The target is citrate lyase holo-[acyl-carrier protein] synthase from Carnobacteriaceae.

Target sequence: MDLFNSGKHVSLEEVLENREKRAFFQQKLLERYSGSLVSFNCNIPGPIKNNPMIKQIFDVGKSALMIKLRENKVNVLMSKEWDNVTGPELFLVADIRPSKLKKLTVQIEETTLGRLFDMDVLFKETTEQIRSVNRQELGLPVRKCFVCEDEAKNCGRSRKHSLEEIFHSINKMLEQEETVLY

Starting minibinder sequence: MSLRILELLNEIRQLREESKSEVIKQELKEAEEGAEENILGYEFDSDDEETLKEVAEALAEKIKEVKAEQ

Computed backbone of the complex, before any changes:
């Protein structure tokens, strides 16, 4: 299976450094804008985090988000994209309550390709504290595994499925999406 | 927790460079590879702070082990 074998192998250091840069940028955005932040990246297993296929997956998620926001007449205050070796990312601040925004992003995450989307919703809970909205505080189900009916975190930590099985499942999702949409 | 892991990885690399024991060098290499697999290799969501904490604890414990042997 040659899925996702084109591109640079990112290091653990690069991923961790990017996580720090992301956290800092999220803080700066919520200091500047009065709203709720979507921080979106693709959840792609393996050491290759950016290539043309991953960018296509990202673009599908971005389009789905913009359509969802437009359908709900949500005012977008700012939007910024990163395109790093660690993967494409979208940062978007919207004038909407955090819980309502989280319900919209979860709807996107539950579509055919939605398991590949990691759409965090962050907001300023106090003047000094930023927090993510979690699914459980809204009574929403946790994310499912790529391969089976178990929770994604359980399968990931136990390494229940091989990378080959996971990539096969992702390929099926991509084929199904193309058939339905195009 | 990402900064903490980065600091621990730097320490792992320094201990590996300084060690004269091939057994210890291999153990330190395996600790780094384990951290890499947990964060890069599987279903790791961006908000999974519990996994990051566990990785940091495992690295810190290996460092403590190696220093006690020296």
């Amino acid at each position: 299976m040659d899925l996702f074998n084109s591109g640079k192998h990112v290091s653990l250091e690069e991923v961790l450094e990017n996580r720090e840069k992301r956290a800092f940028f999220q803080q700066k955005l919520l200091e500047r804008y009065s709203g709720s932040l979507v921080s979106f990246n693709c959840n792609i297993p393996g050491p290759i985090k950016n290539n043309p296929m991953i960018k296509q997956i990202f673009d599908v998620g971005k389009s789905a988000l913009m359509i969802k926001l437009r359908e709900n007449k949500v005012n977008v205050l700012m939007s910024k994209e990163w395109d790093n070796v660690t993967g494409p990312e979208l940062f978007l601040v919207a004038d909407i309550r955090p819980s309502k925004l989280k319900k919209l992003t979860v709807q996107i995450e539950e579509t055919t390709l939605g398991r590949l989307f990691d759409m965090d919703v962050l907001f300023k809970e106090t003047t000094e504290q930023i927090r993510s909205v979690n699914r459980q505080e809204l009574g929403l189900p946790v994310r499912k595994c790529f391969v089976c009916e178990d929770e994604a975190k359980n399968c990931g930590r136990s390494r229940k499925h091989s990378l080959e099985e996971i990539f096969h499942s992702i390929n099926k999702m991509l084929e199904q999406e193309e058939t339905v949409l195009y | 927790m990402s900064l903490r892991i980065l600091e621990l990885l730097n320490e792992i690399r320094q201990l590996r460079e300084e060690s004269k024991s091939e057994v210890i060098k291999q153990e330190l290499k395996e600790a780094e590879e384990g951290a890499e697999e947990n964060i890069l290799g599987y279903e790791f969501d961006s908000d999974d702070e519990e996994t990051l904490k566990e990785v940091a604890e495992a690295l810190a414990e290996k460092i403590k082990e190696v220093k006690a042997e020296q």

All structures here are computed, and each mutation's effect is inferred from the predicted interface rather than measured.

The first candidate carries Gly41Ala, Glu43Ala and Leu52Ile. In the starting binder, Gly41 in helix 2 and Leu52 in helix 3 only graze the target, while Glu43, in the loop between them, rests on target Cys145 and Phe146. The candidate ranks worse, so the starting design remains the current lead. Ala41 reaches target Leu163 and Ile52 meets target Arg19, but Ala43 has no steady partner and other loop contacts disappear. A disturbed loop may outweigh the gains.

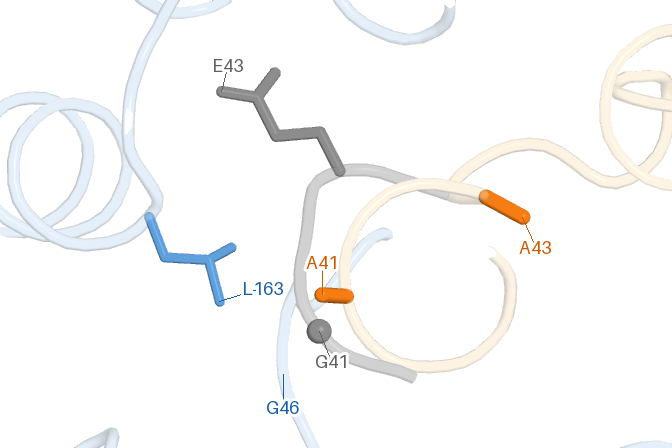
Glu43Ala and Gly41Ala near target Gly46 and Leu163, with the old binder laid onto the new pose, old side chains gray, new ones orange and target residues blue. Each close-up shows one of several predicted models, with close polar atoms joined by dashes; the text goes by what most predictions agree on, which may be fewer bonds.

Next comes Leu40Tyr, in helix 2, where the leucine touches target Val15 and its backbone hydrogen-bonds to target Gly46 and Lys49. This mutation is predicted to impair binding and is dropped. The tyrosine spreads over target Val10 to Leu12 and Pro47, but the backbone bond to Gly46 goes, as does binder Asn38's bond to target Arg159. The ring may be too bulky to let the helix sit as before.

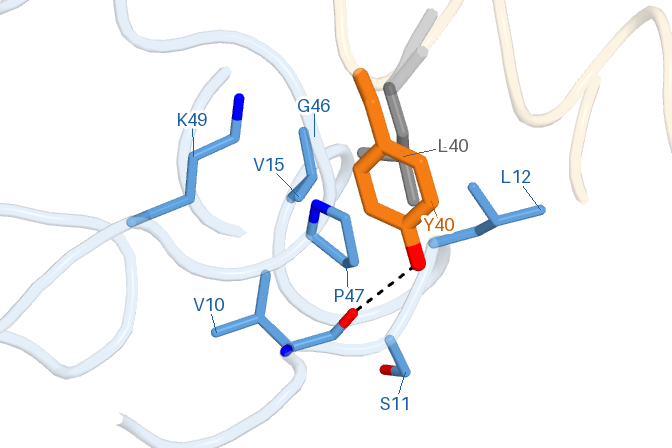
Leu40Tyr among target Val10, Ser11, Leu12, Val15, Gly46, Pro47 and Lys49.

Glu37Leu, Asn38Ser and Phe44Gln arrive together. Binder Glu37 forms a salt bridge with target Arg159, Asn38 hydrogen-bonds to the same arginine, and loop residue Phe44 lies against target Arg19. The combination is predicted to improve binding and becomes the current lead. Leu37 and Ser38 both keep contact with Arg159, while Gln44 settles against target Cys145, Phe146 and Ala152 and hydrogen-bonds to the Phe146 backbone. That anchoring could help, although none of these mutations is tested alone.

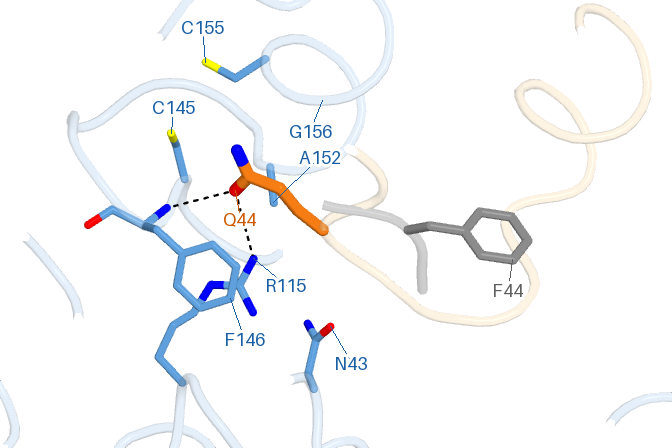
Phe44Gln with target Asn43, Arg115, Cys145, Phe146 and Ala152.

The following candidate combines Ala35Tyr, Ser38Arg and Glu50Arg. Binder Ala35 brushes target Leu12, Ser38 bonds to target Arg159, and Glu50 in helix 3 lies against target Arg157. It ranks far worse and is set aside. Tyr35 adds no real contact, Arg38 gives up the hydrogen bond, and Arg50 puts a positive charge beside Arg157. Repulsion from this basic patch probably contributes.

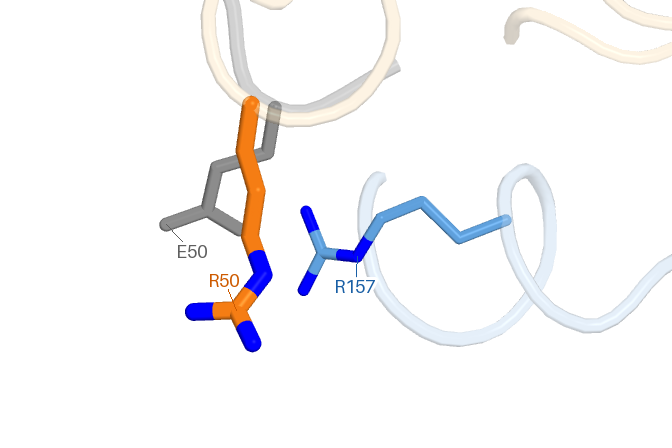
Glu50Arg beside target Arg157.

Leu3Ile and Leu9Met alter helix 1, and Glu54Val alters helix 3. Binder Leu3 touches target Glu20, Leu9 touches target Leu12 and Glu13, and Glu54 hardly reaches target Arg157. Together they are predicted to diminish binding, and none is kept. Ile3 retains its partner, Met9 retains only Leu12, and Val54 makes no lasting contact. These modest shifts do not clearly explain the result.

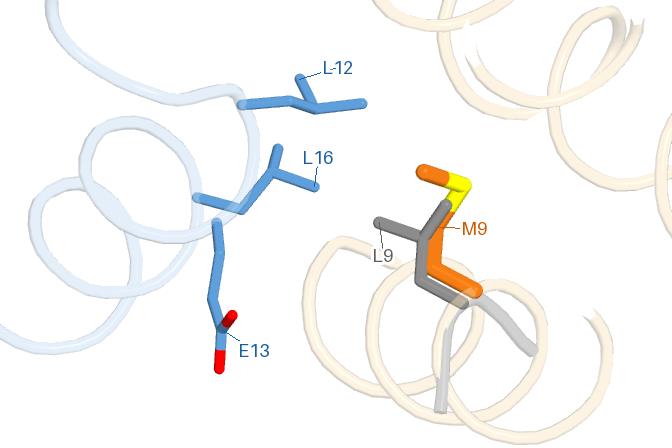
Leu9Met near target Leu12, Glu13 and Leu16.

Another candidate introduces Ile5Tyr, Tyr42Asn and Ser46His. In the current lead, Ile5 sits on target Leu16, Tyr42 lies on target Arg159 and Leu163, and Ser46 hydrogen-bonds to target Asp118. Binding is predicted to be severely impaired, and the candidate is discarded. Its placement is too uncertain for new contacts to be read. Removing the ring at 42 or crowding positions 5 and 46 could each be responsible.

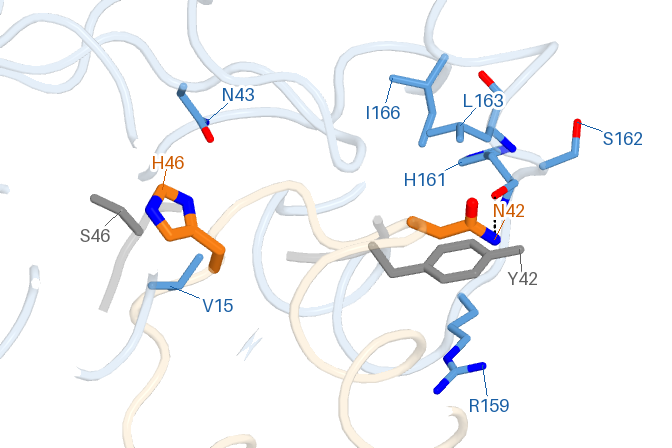
Tyr42Asn and Ser46His with target Val15, Asn43, Arg159, Leu163 and Ile166.

Leu6Ile, Arg13Tyr and Ser38Leu follow. Binder Leu6 contacts target Glu13, Leu16 and Glu17, binder Arg13 makes a salt bridge with that Glu13, and Ser38 bonds to target Arg159. The set ranks worse, leaving the current lead in place. Neither Ile6 nor Tyr13 holds on to Glu13, and Leu38 touches Arg159 without a hydrogen bond. Losing these polar pairings is a plausible cost.

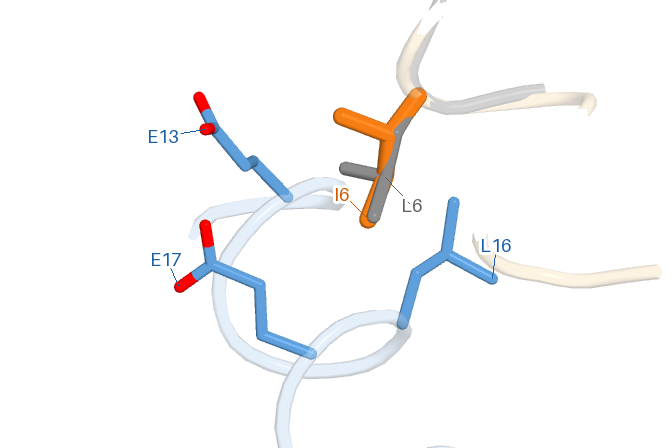
Leu6Ile against target Glu13, Leu16 and Glu17.

Gly41Ile is tried alone, replacing a glycine that only skims target Pro45, Gly46 and Leu163. It is predicted to boost binding and joins the current lead. Ile41 nestles against target Gly46, Pro47 and Leu163 and takes over the backbone bond to Gly46 from binder Leu40. The branched hydrocarbon probably fills space that glycine leaves empty and that alanine could only partly occupy.

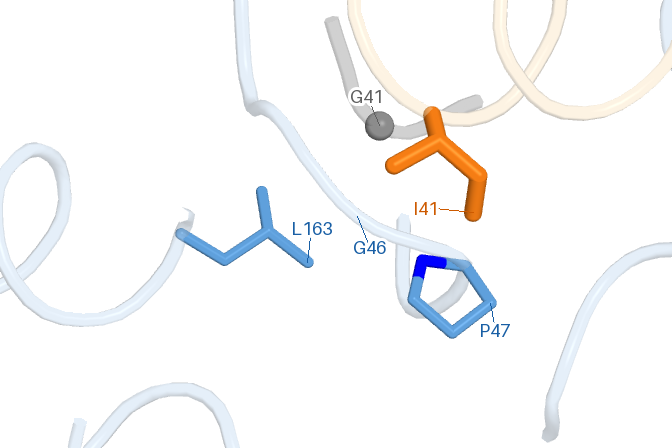
Gly41Ile with target Gly46, Pro47 and Leu163.

Asp48Gln, Glu50Arg and Leu52Ser change the loop's end and helix 3. Binder Asp48 touches target Lys153, Glu50 now forms salt bridges with target Lys153 and Arg157, and Leu52 rests on target Arg19. This candidate ranks worse and goes no further. Gln48 finds hydrogen bonds to target Arg19 and Arg22, but Ser52 scarcely reaches Arg19 and Arg50 faces its own charge in place of the salt bridges. Both candidates with Glu50Arg rank lower, which suggests this patch prefers an acid.

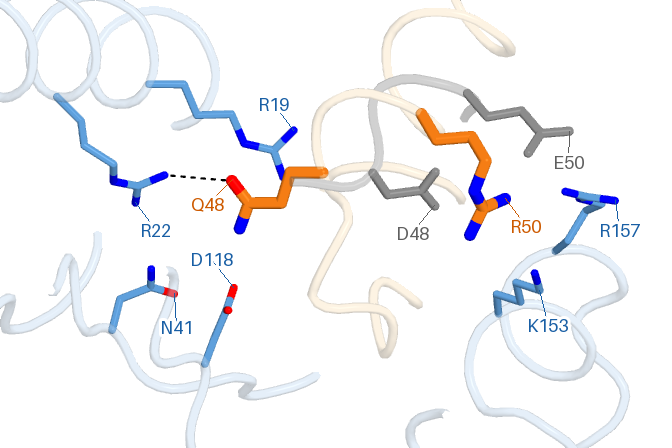
Glu50Arg and Asp48Gln with target Arg19, Arg22, Lys153 and Arg157.

The single mutation Leu40Ile swaps a leucine now lying on target Val10, Ser11, Leu12 and Pro47. Predicted binding is essentially unchanged, so the current lead keeps its leucine. Ile40 trades Pro47 for target Val15 and preserves the backbone bond to target Lys49. This largely nonpolar surface seems to accept either isomer more readily than tyrosine.

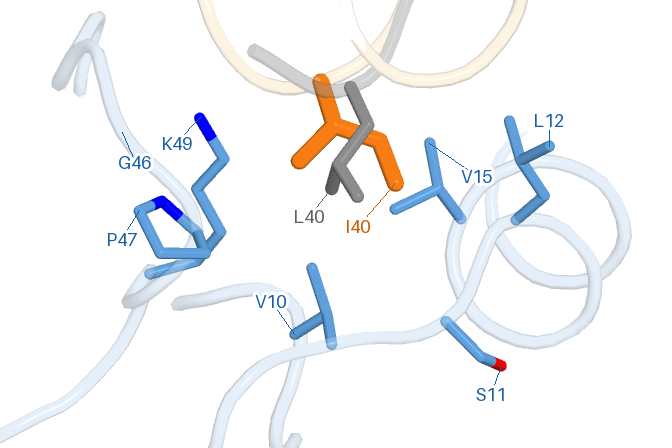
Leu40Ile among target Val10, Ser11, Leu12, Val15, Pro47 and Lys49.

Leu6Asp replaces a helix 1 leucine that lies across target Glu13 and Leu16. The prediction is for greatly diminished binding, and the leucine stays. Asp6 touches only Leu16, and binder Leu40 also loses its hold on target Val10 to Leu12. A short, charged side chain probably covers Leu16 poorly and is repelled by the target's nearby glutamates.

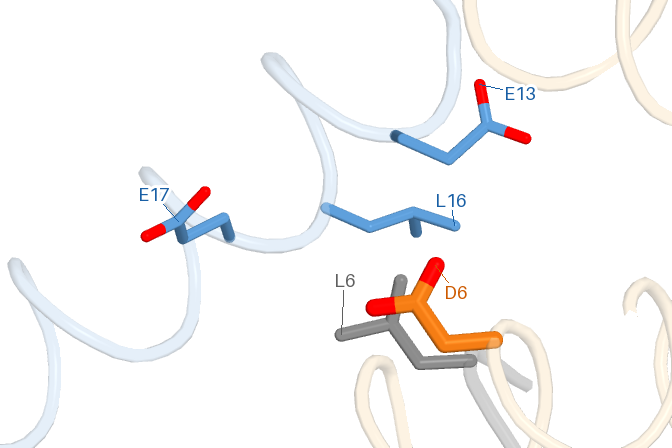
Leu6Asp near target Glu13, Leu16 and Glu17.

Leu40Ile returns alongside Gly34Glu and Glu43Gln. Binder Gly34 bonds to target Arg159 through its backbone, Leu40 covers the patch around target Leu12, and Glu43 now pairs with target Arg19. The candidate ranks better, and all three mutations enter the current lead. Glu34 forms a salt bridge with Arg159, Ile40 sits much as it did when tested alone, and Gln43 only brushes target Pro45. Since Leu40Ile was neutral by itself, the gain likely involves the others, perhaps through the new salt bridge or glutamate's greater helix propensity.

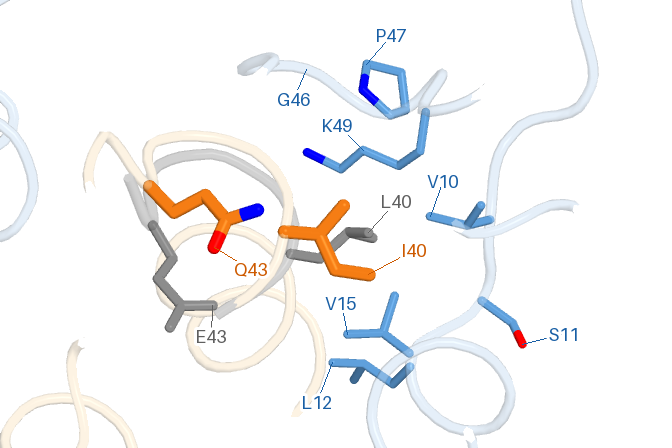
Leu40Ile and Glu43Gln, with target Val10, Leu12, Val15, Gly46 and Lys49.

Glu34Asp, Ile41Val and Tyr42Ser each shorten a helix 2 side chain. Binder Glu34 pairs with target Arg159, Ile41 contacts target Gly46, Pro47 and Leu163, and Tyr42 covers Arg159 and Leu163. The trio is predicted to impair binding and is not adopted. Asp34 keeps the salt bridge, but Val41 no longer packs against Gly46 or Pro47, and Ser42 is nearly out of reach. Reduced packing is the likelier cause.

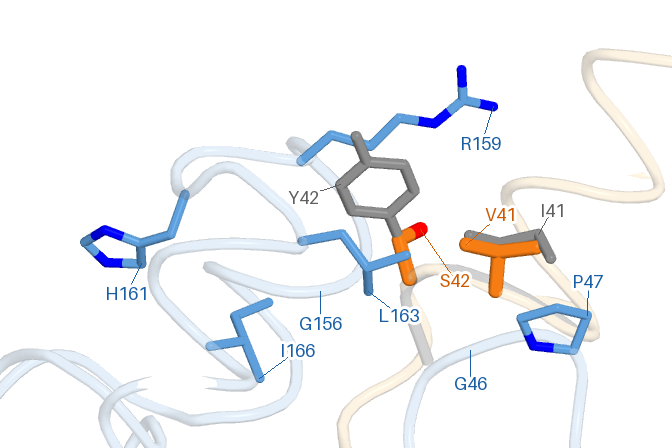
Ile41Val and Tyr42Ser with target Gly46, Pro47, Gly156, Arg159 and Leu163.

Tyr42Ile changes only the ring that lies on target Arg159 and Leu163. It ranks worse, so tyrosine is retained. Ile42 touches the same partners, and the only contact lost is between binder Leu52 and target Arg19, so contacts explain little. A flat ring may suit the arginine better than a branched chain does.

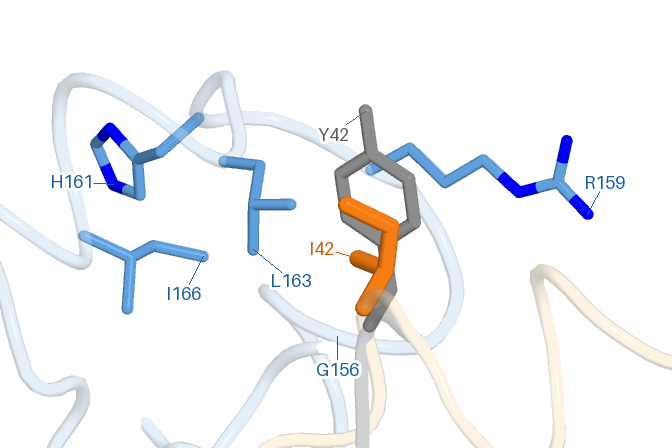
Tyr42Ile with target Gly156, Arg159, His161, Leu163 and Ile166.

Glu34Phe, Ser38Arg and Gln44Val are tested as a group. Binder Glu34 and Ser38 engage target Arg159, while Gln44 sits against target Cys145, Phe146 and Ala152. The candidate ranks about the same, and the current lead stands. Phe34 and Val44 make only glancing contact, and Arg38 lies against the like-charged target Arg157. Small gains at binder Ile39, Ile40 and Tyr42 might compensate, but the tie is not well explained, and it warns against treating the replaced residues as essential.

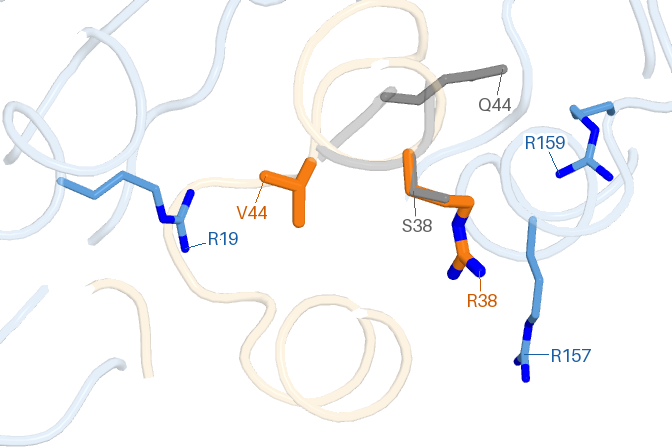
Gln44Val and Ser38Arg near target Arg19, Arg157 and Arg159, with the old binder laid onto the new pose.

The best design overall carries Gly34Glu, Glu37Leu, Asn38Ser, Leu40Ile, Gly41Ile, Glu43Gln and Phe44Gln. It ranks far better than the start, and its interface is predicted with confidence.

Final sequence: MSLRILELLNEIRQLREESKSEVIKQELKEAEEEAELSIIIYQQDSDDEETLKEVAEALAEKIKEVKAEQ

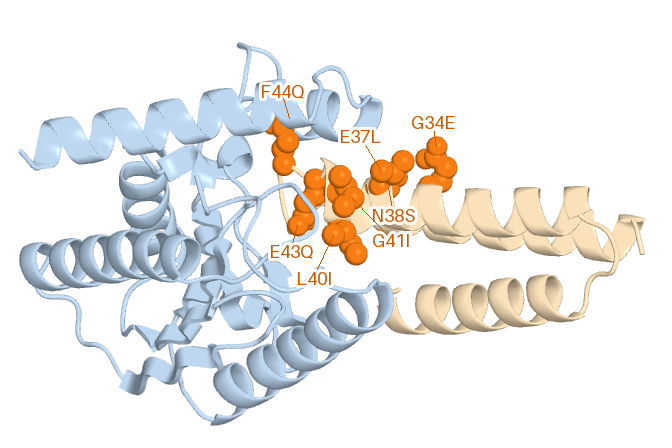
The whole final complex, with the target pale blue, the binder pale orange and side chains that differ from the start as orange spheres.

The predictions favor a binder that covers the target's Leu12, Val15 and Leu16 with aliphatic side chains, notably leucine at binder position 6 and leucine or isoleucine at 40. They also favor isoleucine at 41, against target Gly46, Pro47 and Leu163, and tyrosine at 42, over target Arg159 and Leu163. Single mutations support each of these choices.

Grouped mutations give less certain support to complementary charges around that core: an acid at binder position 50 facing target Lys153 and Arg157, and arginine at 13 facing target Glu13. Binder Ser46 makes hydrogen bonds near target Asp118, though its contribution is never isolated. Glu34, Ser38 and Gln44 make sensible polar contacts but appear replaceable as a set. The predictions argue against aspartate at 6, tyrosine at 40, smaller side chains at 41 or 42, and probably a positive charge at 50.